The target is a bacterial regulatory protein of the ArsR family: MTITLPNPTSRQQSTCCTPTETTIPRPAESRDLARRLKALSDPTRLQLLQLVAAHPGGRACICDLTEPLGVTQPTVSHHMKLLAESGFVTREQQGKWAHYTIRPEALNDIGQRLASLSHPCS

The starting design is a 92-residue minibinder: SEEERRKRELIREIEQLERDFKRLVRESPGLSLEELMGRYKALFDAYLDRGVEFLSLADEEELRGIEPLFARVDAVAAEIDRRIAAMAAAQA

Modelled complex:
């Protein structure tokens, strides 16, 4: 019989519910998460990120981002630079226009970290 | 301060770029597509460069205050961009 299955689950529950060095976030990890959350804490930047994500392949030309939000080219460029510096998009110059591609792994990581706070230890 | 002096300089440079864009609109009927594209790119790159620098130095009130100027420059630059697109389509 599969007694082994309960054993690994029991160990995981024990470790998850008891703070140790392996389960307590290091200060550097908390600082990194806070920095990335701060980069997302602007309504215009969130709208821009949502727009880029909605384009095919998660990739949009800067020329397509201004009109839907009623923001100007320097403002879009500024916000997209901040998002790129924080790892949420990549930037590529193609001809006269910059293109931005969402990096879903960066967003998924933040989502997973936040979701872990909302789950009871099991 | 040096930042306040630089911000004033940037505003004046962006205002000059607005005038330069307007001049390019007036001159554009006499330009080839290549000439218009080259001059447009130079002006647009300069505009974005100054605008982003201003925004890196500005507080929230200044961010709101500059937007009308940005909107004016964006509008005149868009007029040139539409002409470039029309000229390119006519050559296709």
């Amino acid at each position: 019989m599969t007694i082994t299955l309960p054993n690994p689950t029991s160990r995981q529950q024990s470790t998850c519910c008891t703070p140790t060095e392996t389960t307590i976030p290091r200060p550097a990890e908390s600082r990194d998460l806070a920095r990335r959350l701060k980069a997302l804490s602007d309504p215009t930047r969130l709208q821009l990120l949502q727009l880029v994500a909605a384009h095919p392949g998660g990739r949009a030309c800067i020329c397509d981002l201004t009109e839907p939000l009623g923001v100007t080219q320097p403002t879009v460029s500024h916000h997209m630079k901040l998002l790129a510096e924080s790892g949420f998009v990549t930037r590529e110059q193609q001809g006269k226009w910059a293109h931005y591609t969402i990096r879903p792994e960066a967003l998924n990581d933040i989502g997973q970290r936040l979701a872990s706070l909302s789950h009871p230890c099991s | 301060s040096e930042e306040e002096r630089r911000k004033r300089e940037l505003i004046r440079e962006i205002e000059q770029l607005e005038r330069d864009f307007k001049r390019l609109v007036r001159e554009s009927p006499g330009l080839s597509l290549e000439e218009l594209m080259g001059r447009y790119k130079a002006l647009f790159d300069a505009y974005l460069d100054r605008g982003v620098e201003f925004l890196s130095l500005a507080d929230e009130e200044e961010l709101r205050g500059i937007e009308p100027l940005f909107a004016r420059v964006d509008a005149v630059a868009a007029e040139i961009d539409r002409r470039i697109a029309a000229m390119a389509a006519a050559q296709a």

The site on the target has a helical part (Gln73, Pro74, Thr75, Ser77, His78 and Lys81), preceded by the loop residue Thr72, and a strand-and-loop part (Gln93, Gly95, Lys96 and Trp97). The binder meets it with helices 2 and 3, surrounding target Pro74 with hydrophobic side chains and offering acidic ones to nearby polar groups. All structures and outcomes here come from computation, and none was measured in the laboratory.

## Mutant 1

The binder mutant p.Leu55Gln/p.Glu67Asn is predicted to diminish binding relative to the starting design. In that design, Leu55 on helix 2 rests against target Pro74 and His78, while Glu67 on helix 3 hydrogen-bonds to target Thr72 and Thr75. The mutant cannot be placed reliably, but glutamine probably makes a poorer hydrophobic cover, and asparagine may not reach the threonines.

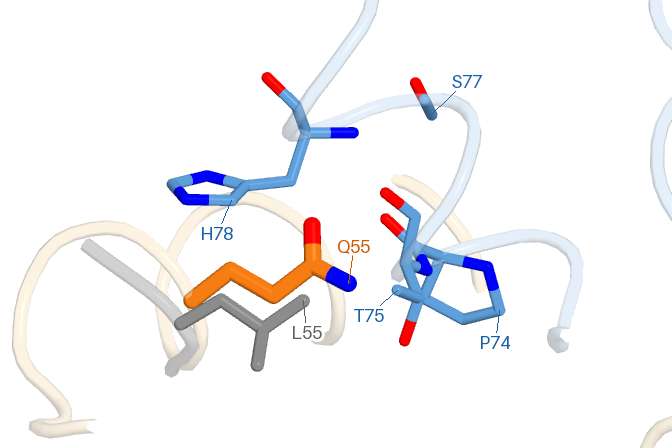
The p.Leu55Gln swap laid onto the earlier design's pose, with the old side chain gray, the new one orange and target Pro74, Thr75, Ser77 and His78 blue. Each close-up shows one of several predicted models, with close polar atoms joined by dashes; only those that persist from model to model count as bonds in the text.

## Mutant 2

The pair p.Leu48Pro/p.Asp74Gly is predicted to be damaging. Binder Leu48 lies against target Gln73 and Pro74, and binder Asp74 touches target Thr72 and hydrogen-bonds to the backbone of target Gln73. The new contacts are uncertain, but both swaps remove an interface side chain and could destabilize a helix.

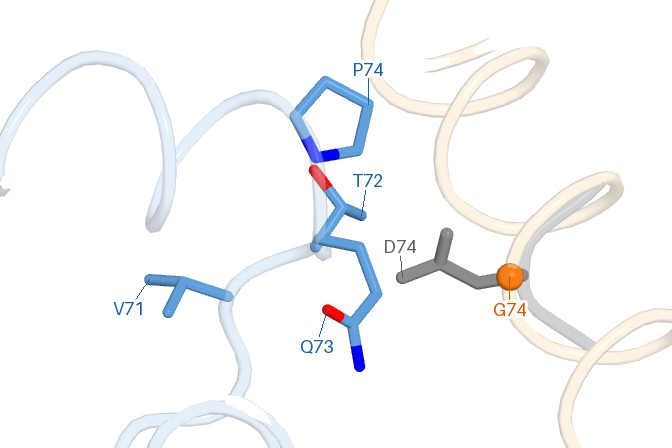
The p.Asp74Gly swap overlaid on the earlier pose, near target Thr72, Gln73 and Pro74.

## Mutant 3

Combining p.Phe44Trp/p.Phe70Ile is predicted to diminish binding. Binder Phe44 contacts target Gln73 and Trp97, while binder Phe70 covers target Thr72 and Pro74. One ring grows and the other gives way to a smaller, branched side chain. With no dependable model of the complex, the loss cannot be assigned to either swap.

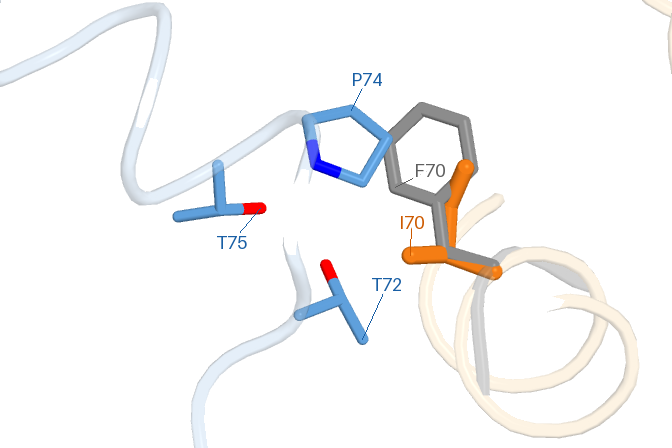
The p.Phe70Ile swap on the earlier pose, beside target Thr72, Pro74 and Thr75.

## Mutant 4

The swaps p.Asp45Gln/p.Leu63Lys are predicted to boost binding greatly. Binder position 45, on helix 2, has no persistent target contact before or after. On helix 3, Leu63 has none either, and its replacement lysine only grazes target His78. Elsewhere, binder Tyr40 gains contact with target Lys96, and binder Val52 with target His78.

The swapped residues' own contacts do not explain so large a gain. A change in overall charge or in the seating of the helices may contribute. Both swaps are carried forward in the best design so far.

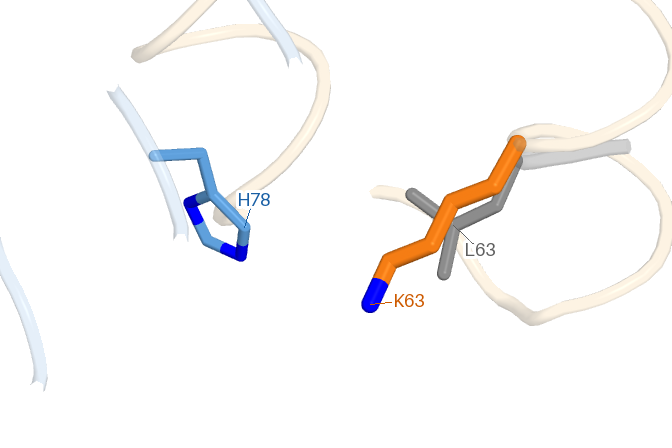
The p.Leu63Lys swap beside target His78.

## Mutant 5

Against the new best design so far, p.Lys41Tyr/p.Phe70Trp is predicted to be strongly damaging. Binder Lys41 only brushes target Gly95, whereas binder Phe70 sits on target Thr72 and Pro74. Tryptophan may be too bulky there, although the mutant's placement is uncertain and the tyrosine could also matter.

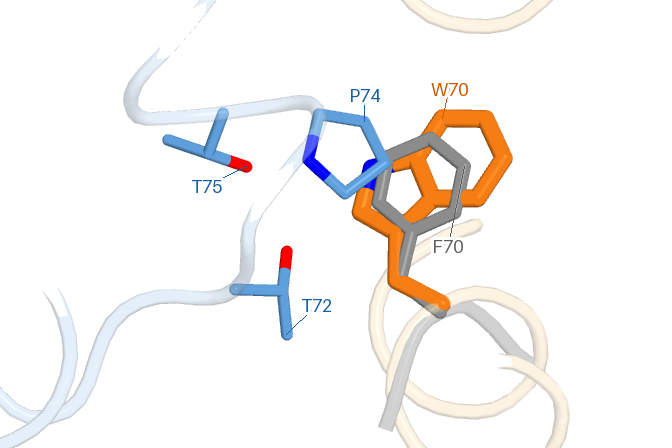
The p.Phe70Trp swap with target Thr72, Pro74 and Thr75.

## Mutant 6

The mutant p.Tyr47Trp/p.Asp74His is predicted to diminish binding sharply. Binder Tyr47 leans on target Pro74, and binder Asp74 bonds to the target backbone at Gln73. No trustworthy arrangement emerges after the swaps. A small carboxylate suits a backbone NH group, so histidine is plausibly a poor substitute, and tryptophan may crowd the proline.

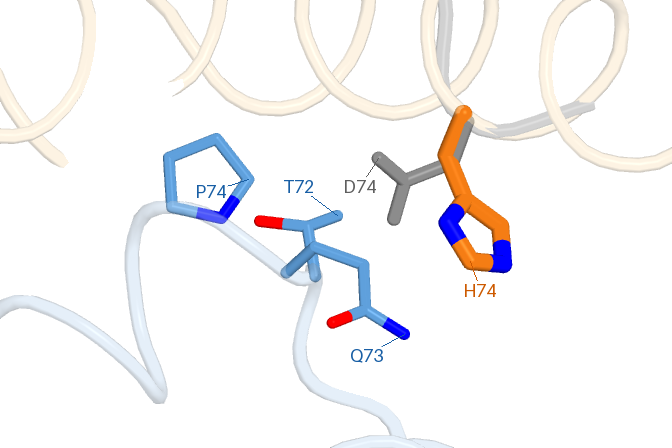
The p.Asp74His swap superimposed on the earlier pose, with target Thr72, Gln73 and Pro74.

## Mutant 7

Introducing p.Phe70Lys/p.Asp74Asn is predicted to be highly damaging. The two original helix 3 residues together hold the target stretch from Thr72 to Pro74. Their replacements' contacts are unresolved, but lysine would bring charge to a spot that had an aromatic ring. Asparagine keeps the shape of aspartate while generally accepting hydrogen bonds less strongly.

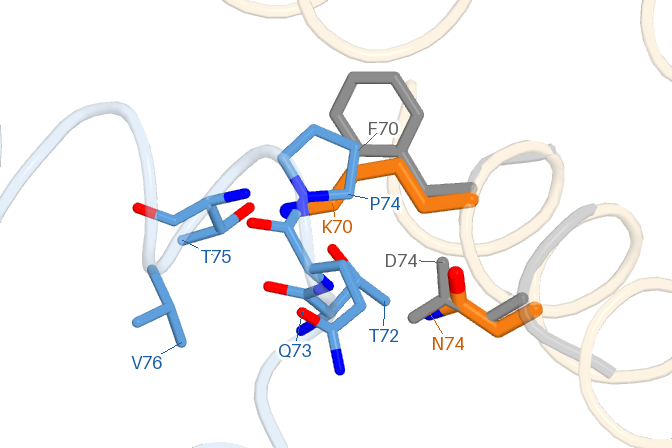
The p.Phe70Lys/p.Asp74Asn swaps on the earlier pose, along target Thr72 to Val76.

## Mutant 8

With p.Leu55Lys/p.Glu67Arg, binding is predicted to diminish greatly. In the best design so far, binder Leu55 covers target Pro74, Thr75 and His78, and binder Glu67 bonds to target Thr72 and Thr75. The mutant has no reliable fit. It probably misses both the nonpolar cover and the hydrogen-bond acceptor, a role that arginine's side chain cannot fill.

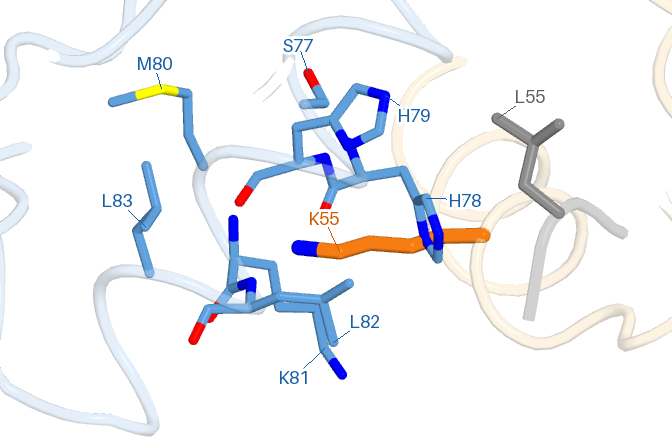
The p.Leu55Lys swap overlaid on the earlier pose, near target Ser77, His78 and Lys81.

## Mutant 9

The pair p.Lys41Asn/p.Phe44Lys is predicted to be severely damaging. Binder Phe44 contacts target Gln73, Lys96 and Trp97, but lysine in its place keeps only the tryptophan. Binder position 41 trades a glancing contact with target Gly95 for one with target Lys96. Binder Tyr40 also stops packing against target Lys96, and binder Leu55 against target Pro74, suggesting that the ring at 44 helps seat the whole helix.

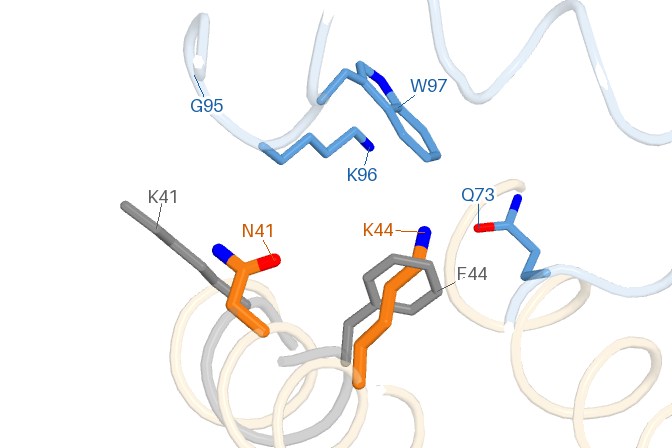
The p.Lys41Asn/p.Phe44Lys swaps with target Gln73, Gly95, Lys96 and Trp97.

## Mutant 10

The swaps p.Leu48Lys/p.Ala71Glu are predicted to diminish binding markedly. Binder Leu48 fits against target Gln73 and Pro74, and binder Ala71 on helix 3 just reaches target Thr72. Where the new side chains would lie is unclear, but partly burying charges at these positions is likely to be costly.

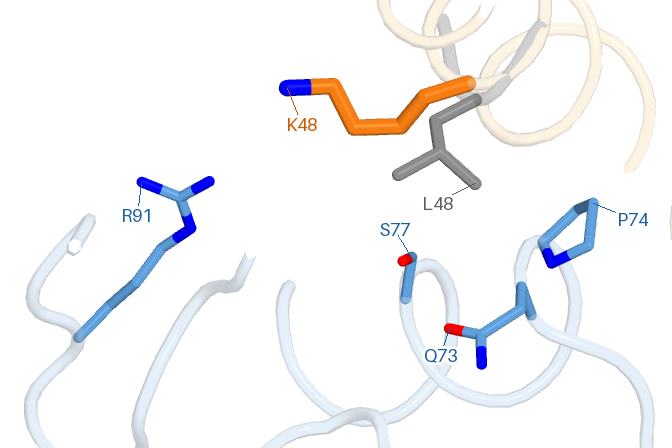
The p.Leu48Lys swap on the earlier pose, among target Gln73, Pro74, Ser77 and Arg91.

## Mutant 11

The combination p.Tyr47Ser/p.Phe70Trp is predicted to be very damaging. Both original binder rings touch target Pro74, and the mutant gives no convincing complex. Serine may leave a gap while tryptophan overfills its space. This echoes mutant 5, though neither tests binder Trp70 alone.

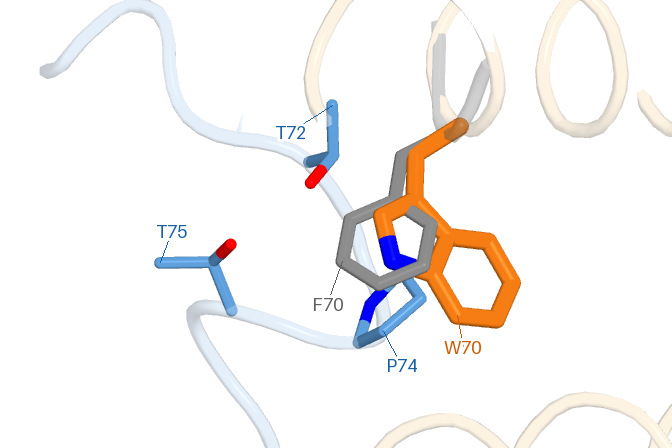
The p.Phe70Trp swap laid onto the earlier pose, by target Thr72, Pro74 and Thr75.

## Mutant 12

Making p.Leu48Phe/p.Val52Phe is predicted to diminish binding steeply. Binder Leu48 meets target Gln73 and Pro74, and binder Val52, one helical turn along, meets target Ser77 and His78. The new geometry is uncertain. Since both positions stay hydrophobic, size or shape is the likelier problem, with the rings perhaps holding helix 2 away from the target.

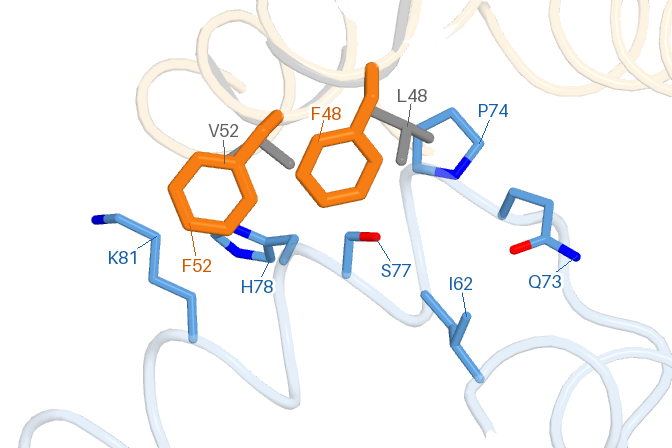
The p.Leu48Phe/p.Val52Phe swaps on the earlier pose, facing target Gln73, Pro74, Ser77 and His78.

## Mutant 13

The mutant p.Phe44Asp/p.Leu48Phe is predicted to be strongly damaging. Binder Phe44 and Leu48 both contact target Gln73, with the ring also reaching target Lys96 and Trp97. Although no firm placement is available, a short, charged aspartate seems unable to replace that broad surface, and a ring at 48 may crowd target Pro74.

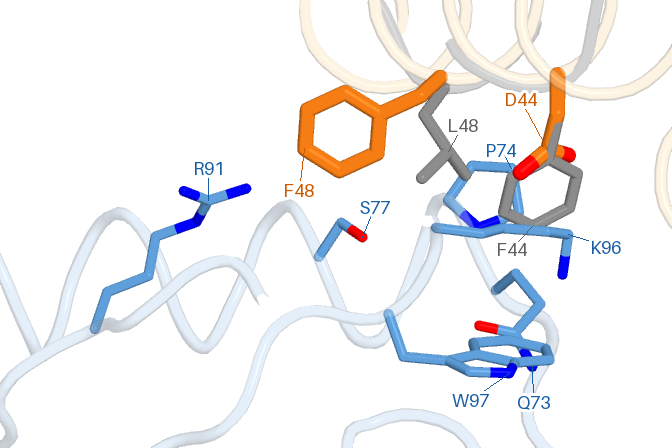
The p.Phe44Asp/p.Leu48Phe swaps overlaid on the earlier pose, with target Gln73, Pro74, Lys96 and Trp97.

## Mutant 14

With p.Tyr47Leu/p.Asp74Ser, binding is predicted to diminish substantially. Both binder side chains shrink, and their new contacts cannot be established. Leucine may cover target Pro74 less well than the flat tyrosine ring, and serine may fall short of the target Gln73 backbone that aspartate reaches.

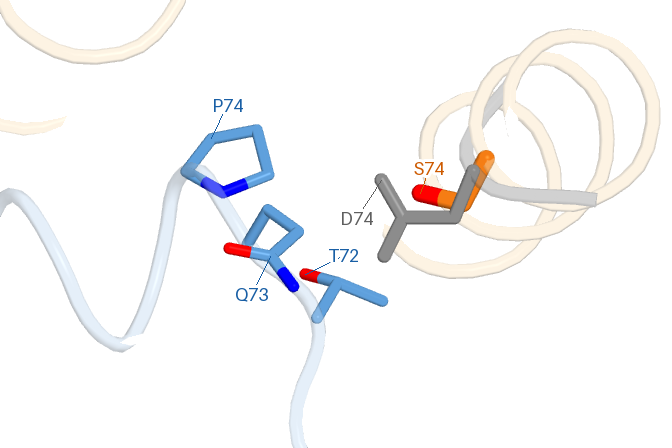
The p.Asp74Ser swap on the earlier pose, next to target Thr72, Gln73 and Pro74.

## Mutant 15

The pair p.Phe44His/p.Lys63Met is predicted to be highly damaging. The modelled complex is too uncertain to read. Histidine keeps a ring at binder position 44, but it may be too small and polar for the patch formed by target Gln73, Lys96 and Trp97. Losing binder Lys63, which skims target His78, could also contribute.

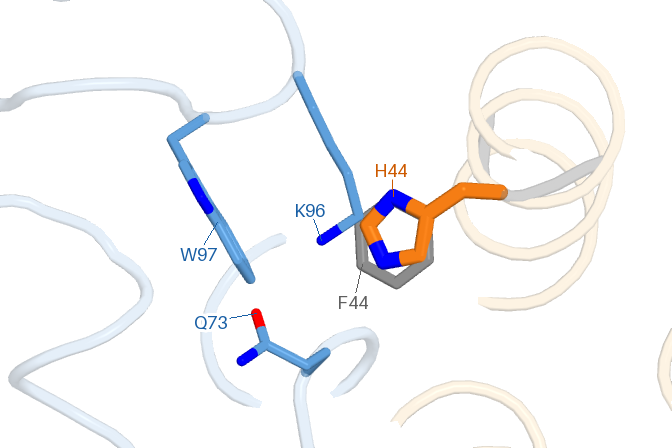
The p.Phe44His swap superimposed on the earlier pose, with target Gln73, Lys96 and Trp97.

## Mutant 16

Introducing p.Gly51Tyr/p.Leu55Arg is predicted to diminish binding greatly. Binder Gly51 on helix 2 lies just within reach of target Pro74, so there may be no room for a ring. Arginine would put a charge where binder Leu55 covers target Pro74, Thr75 and His78. No reliable structure of the mutant is available to check either idea.

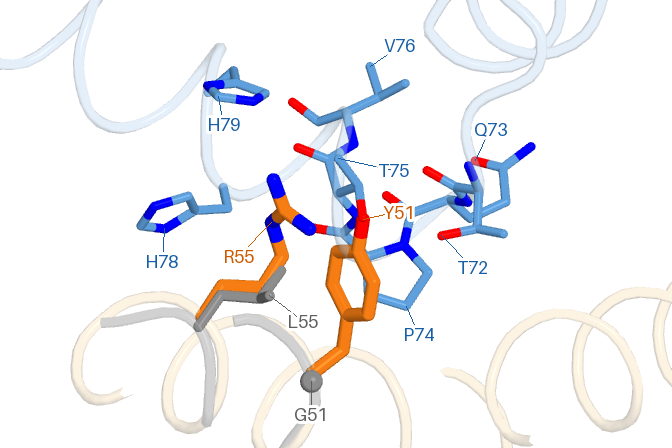
The p.Gly51Tyr/p.Leu55Arg swaps on the earlier pose, near target Pro74, Thr75 and His78.

## Mutant 17

The swaps p.Tyr40Asp/p.Phe44Trp are predicted to be highly advantageous. On helix 2, binder Tyr40 touches and hydrogen-bonds to target Lys96; aspartate keeps the contact and forms a salt bridge. Binder Trp44 meets target Gln73, Lys96 and Trp97, as phenylalanine does, but with a broader ring. Binder Asp74 loses its packing against target Thr72.

Charge pairing and fuller packing could both contribute. Trp44 also appears in mutant 3, so the loss there may reflect p.Phe70Ile or the different surrounding sequence. Both swaps are carried forward in the best design so far.

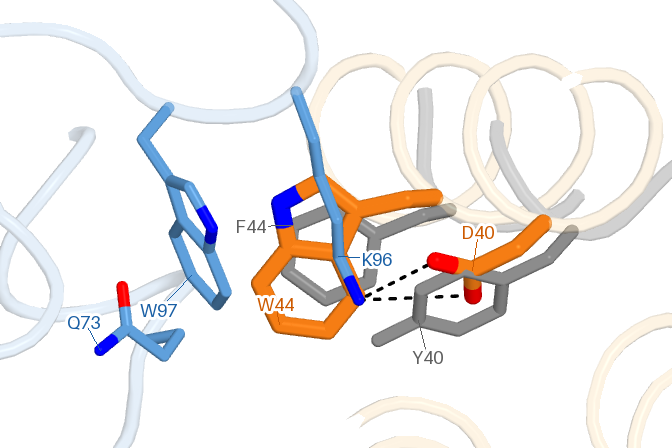
The p.Tyr40Asp/p.Phe44Trp swaps with target Gln73, Lys96 and Trp97.

## Mutant 18

Relative to that design, p.Leu48Lys/p.Lys63Leu is predicted to be severely damaging. Binder Lys48 gives up leucine's contacts with target Gln73 and Pro74, touching target Ser77 instead and approaching target Arg91, where like charges probably repel. Binder Leu63 lacks the lysine's faint contact with target His78. Binder Asp74 regains its contact with target Thr72, which evidently does not compensate.

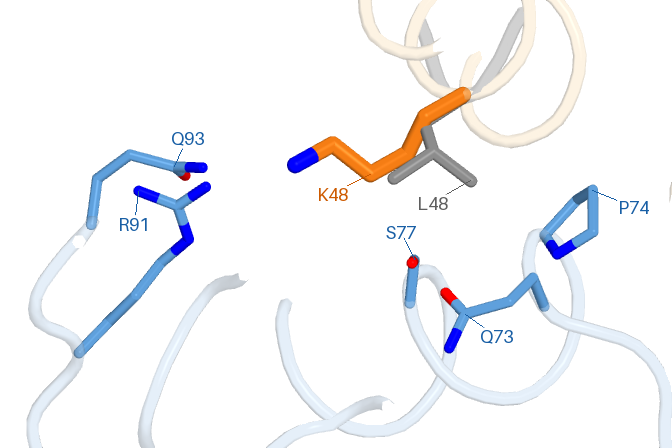
The p.Leu48Lys swap among target Gln73, Pro74, Ser77, Arg91 and Gln93.

## The best design

The best design overall is mutant 17, which carries p.Tyr40Asp/p.Phe44Trp/p.Asp45Gln/p.Leu63Lys. Its interface is modelled with confidence, and it is predicted to bind far better than the starting design.

Its sequence is: SEEERRKRELIREIEQLERDFKRLVRESPGLSLEELMGRDKALWQAYLDRGVEFLSLADEEEKRGIEPLFARVDAVAAEIDRRIAAMAAAQA

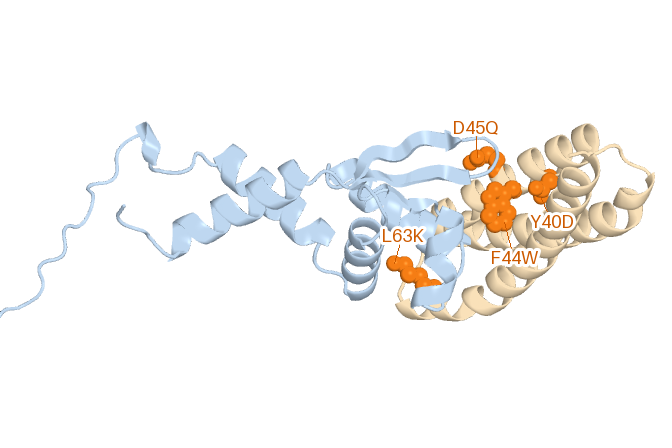
The whole final complex, with the target pale blue, the binder pale orange and the side chains that differ from the start as orange spheres.

## What this target wants

The predictions favor a close-fitting hydrophobic surface around target Pro74, made from binder Tyr47, Leu48, Leu55 and Phe70. Small binder residues border it: Gly51, and Val52 against target Ser77 and His78. Binder position 44 is best filled by a large aromatic ring spanning target Gln73, Lys96 and Trp97.

Acidic side chains are favored around this core. Binder Glu67 bonds to target Thr72 and Thr75, and binder Asp74 to the target Gln73 backbone. Binder Asp40 and Asp81 form salt bridges with target Lys96, although position 81 is never varied. Binder Gln45 and Lys63 are favored as a pair, for reasons the contacts leave open.

The predictions argue against charged or small polar residues in the hydrophobic core, lysine near target Arg91, extra bulk around target Pro74, helix-breaking swaps, and replacing binder Glu67 or Asp74. Because every mutant carries two swaps, these preferences for single positions remain inferences.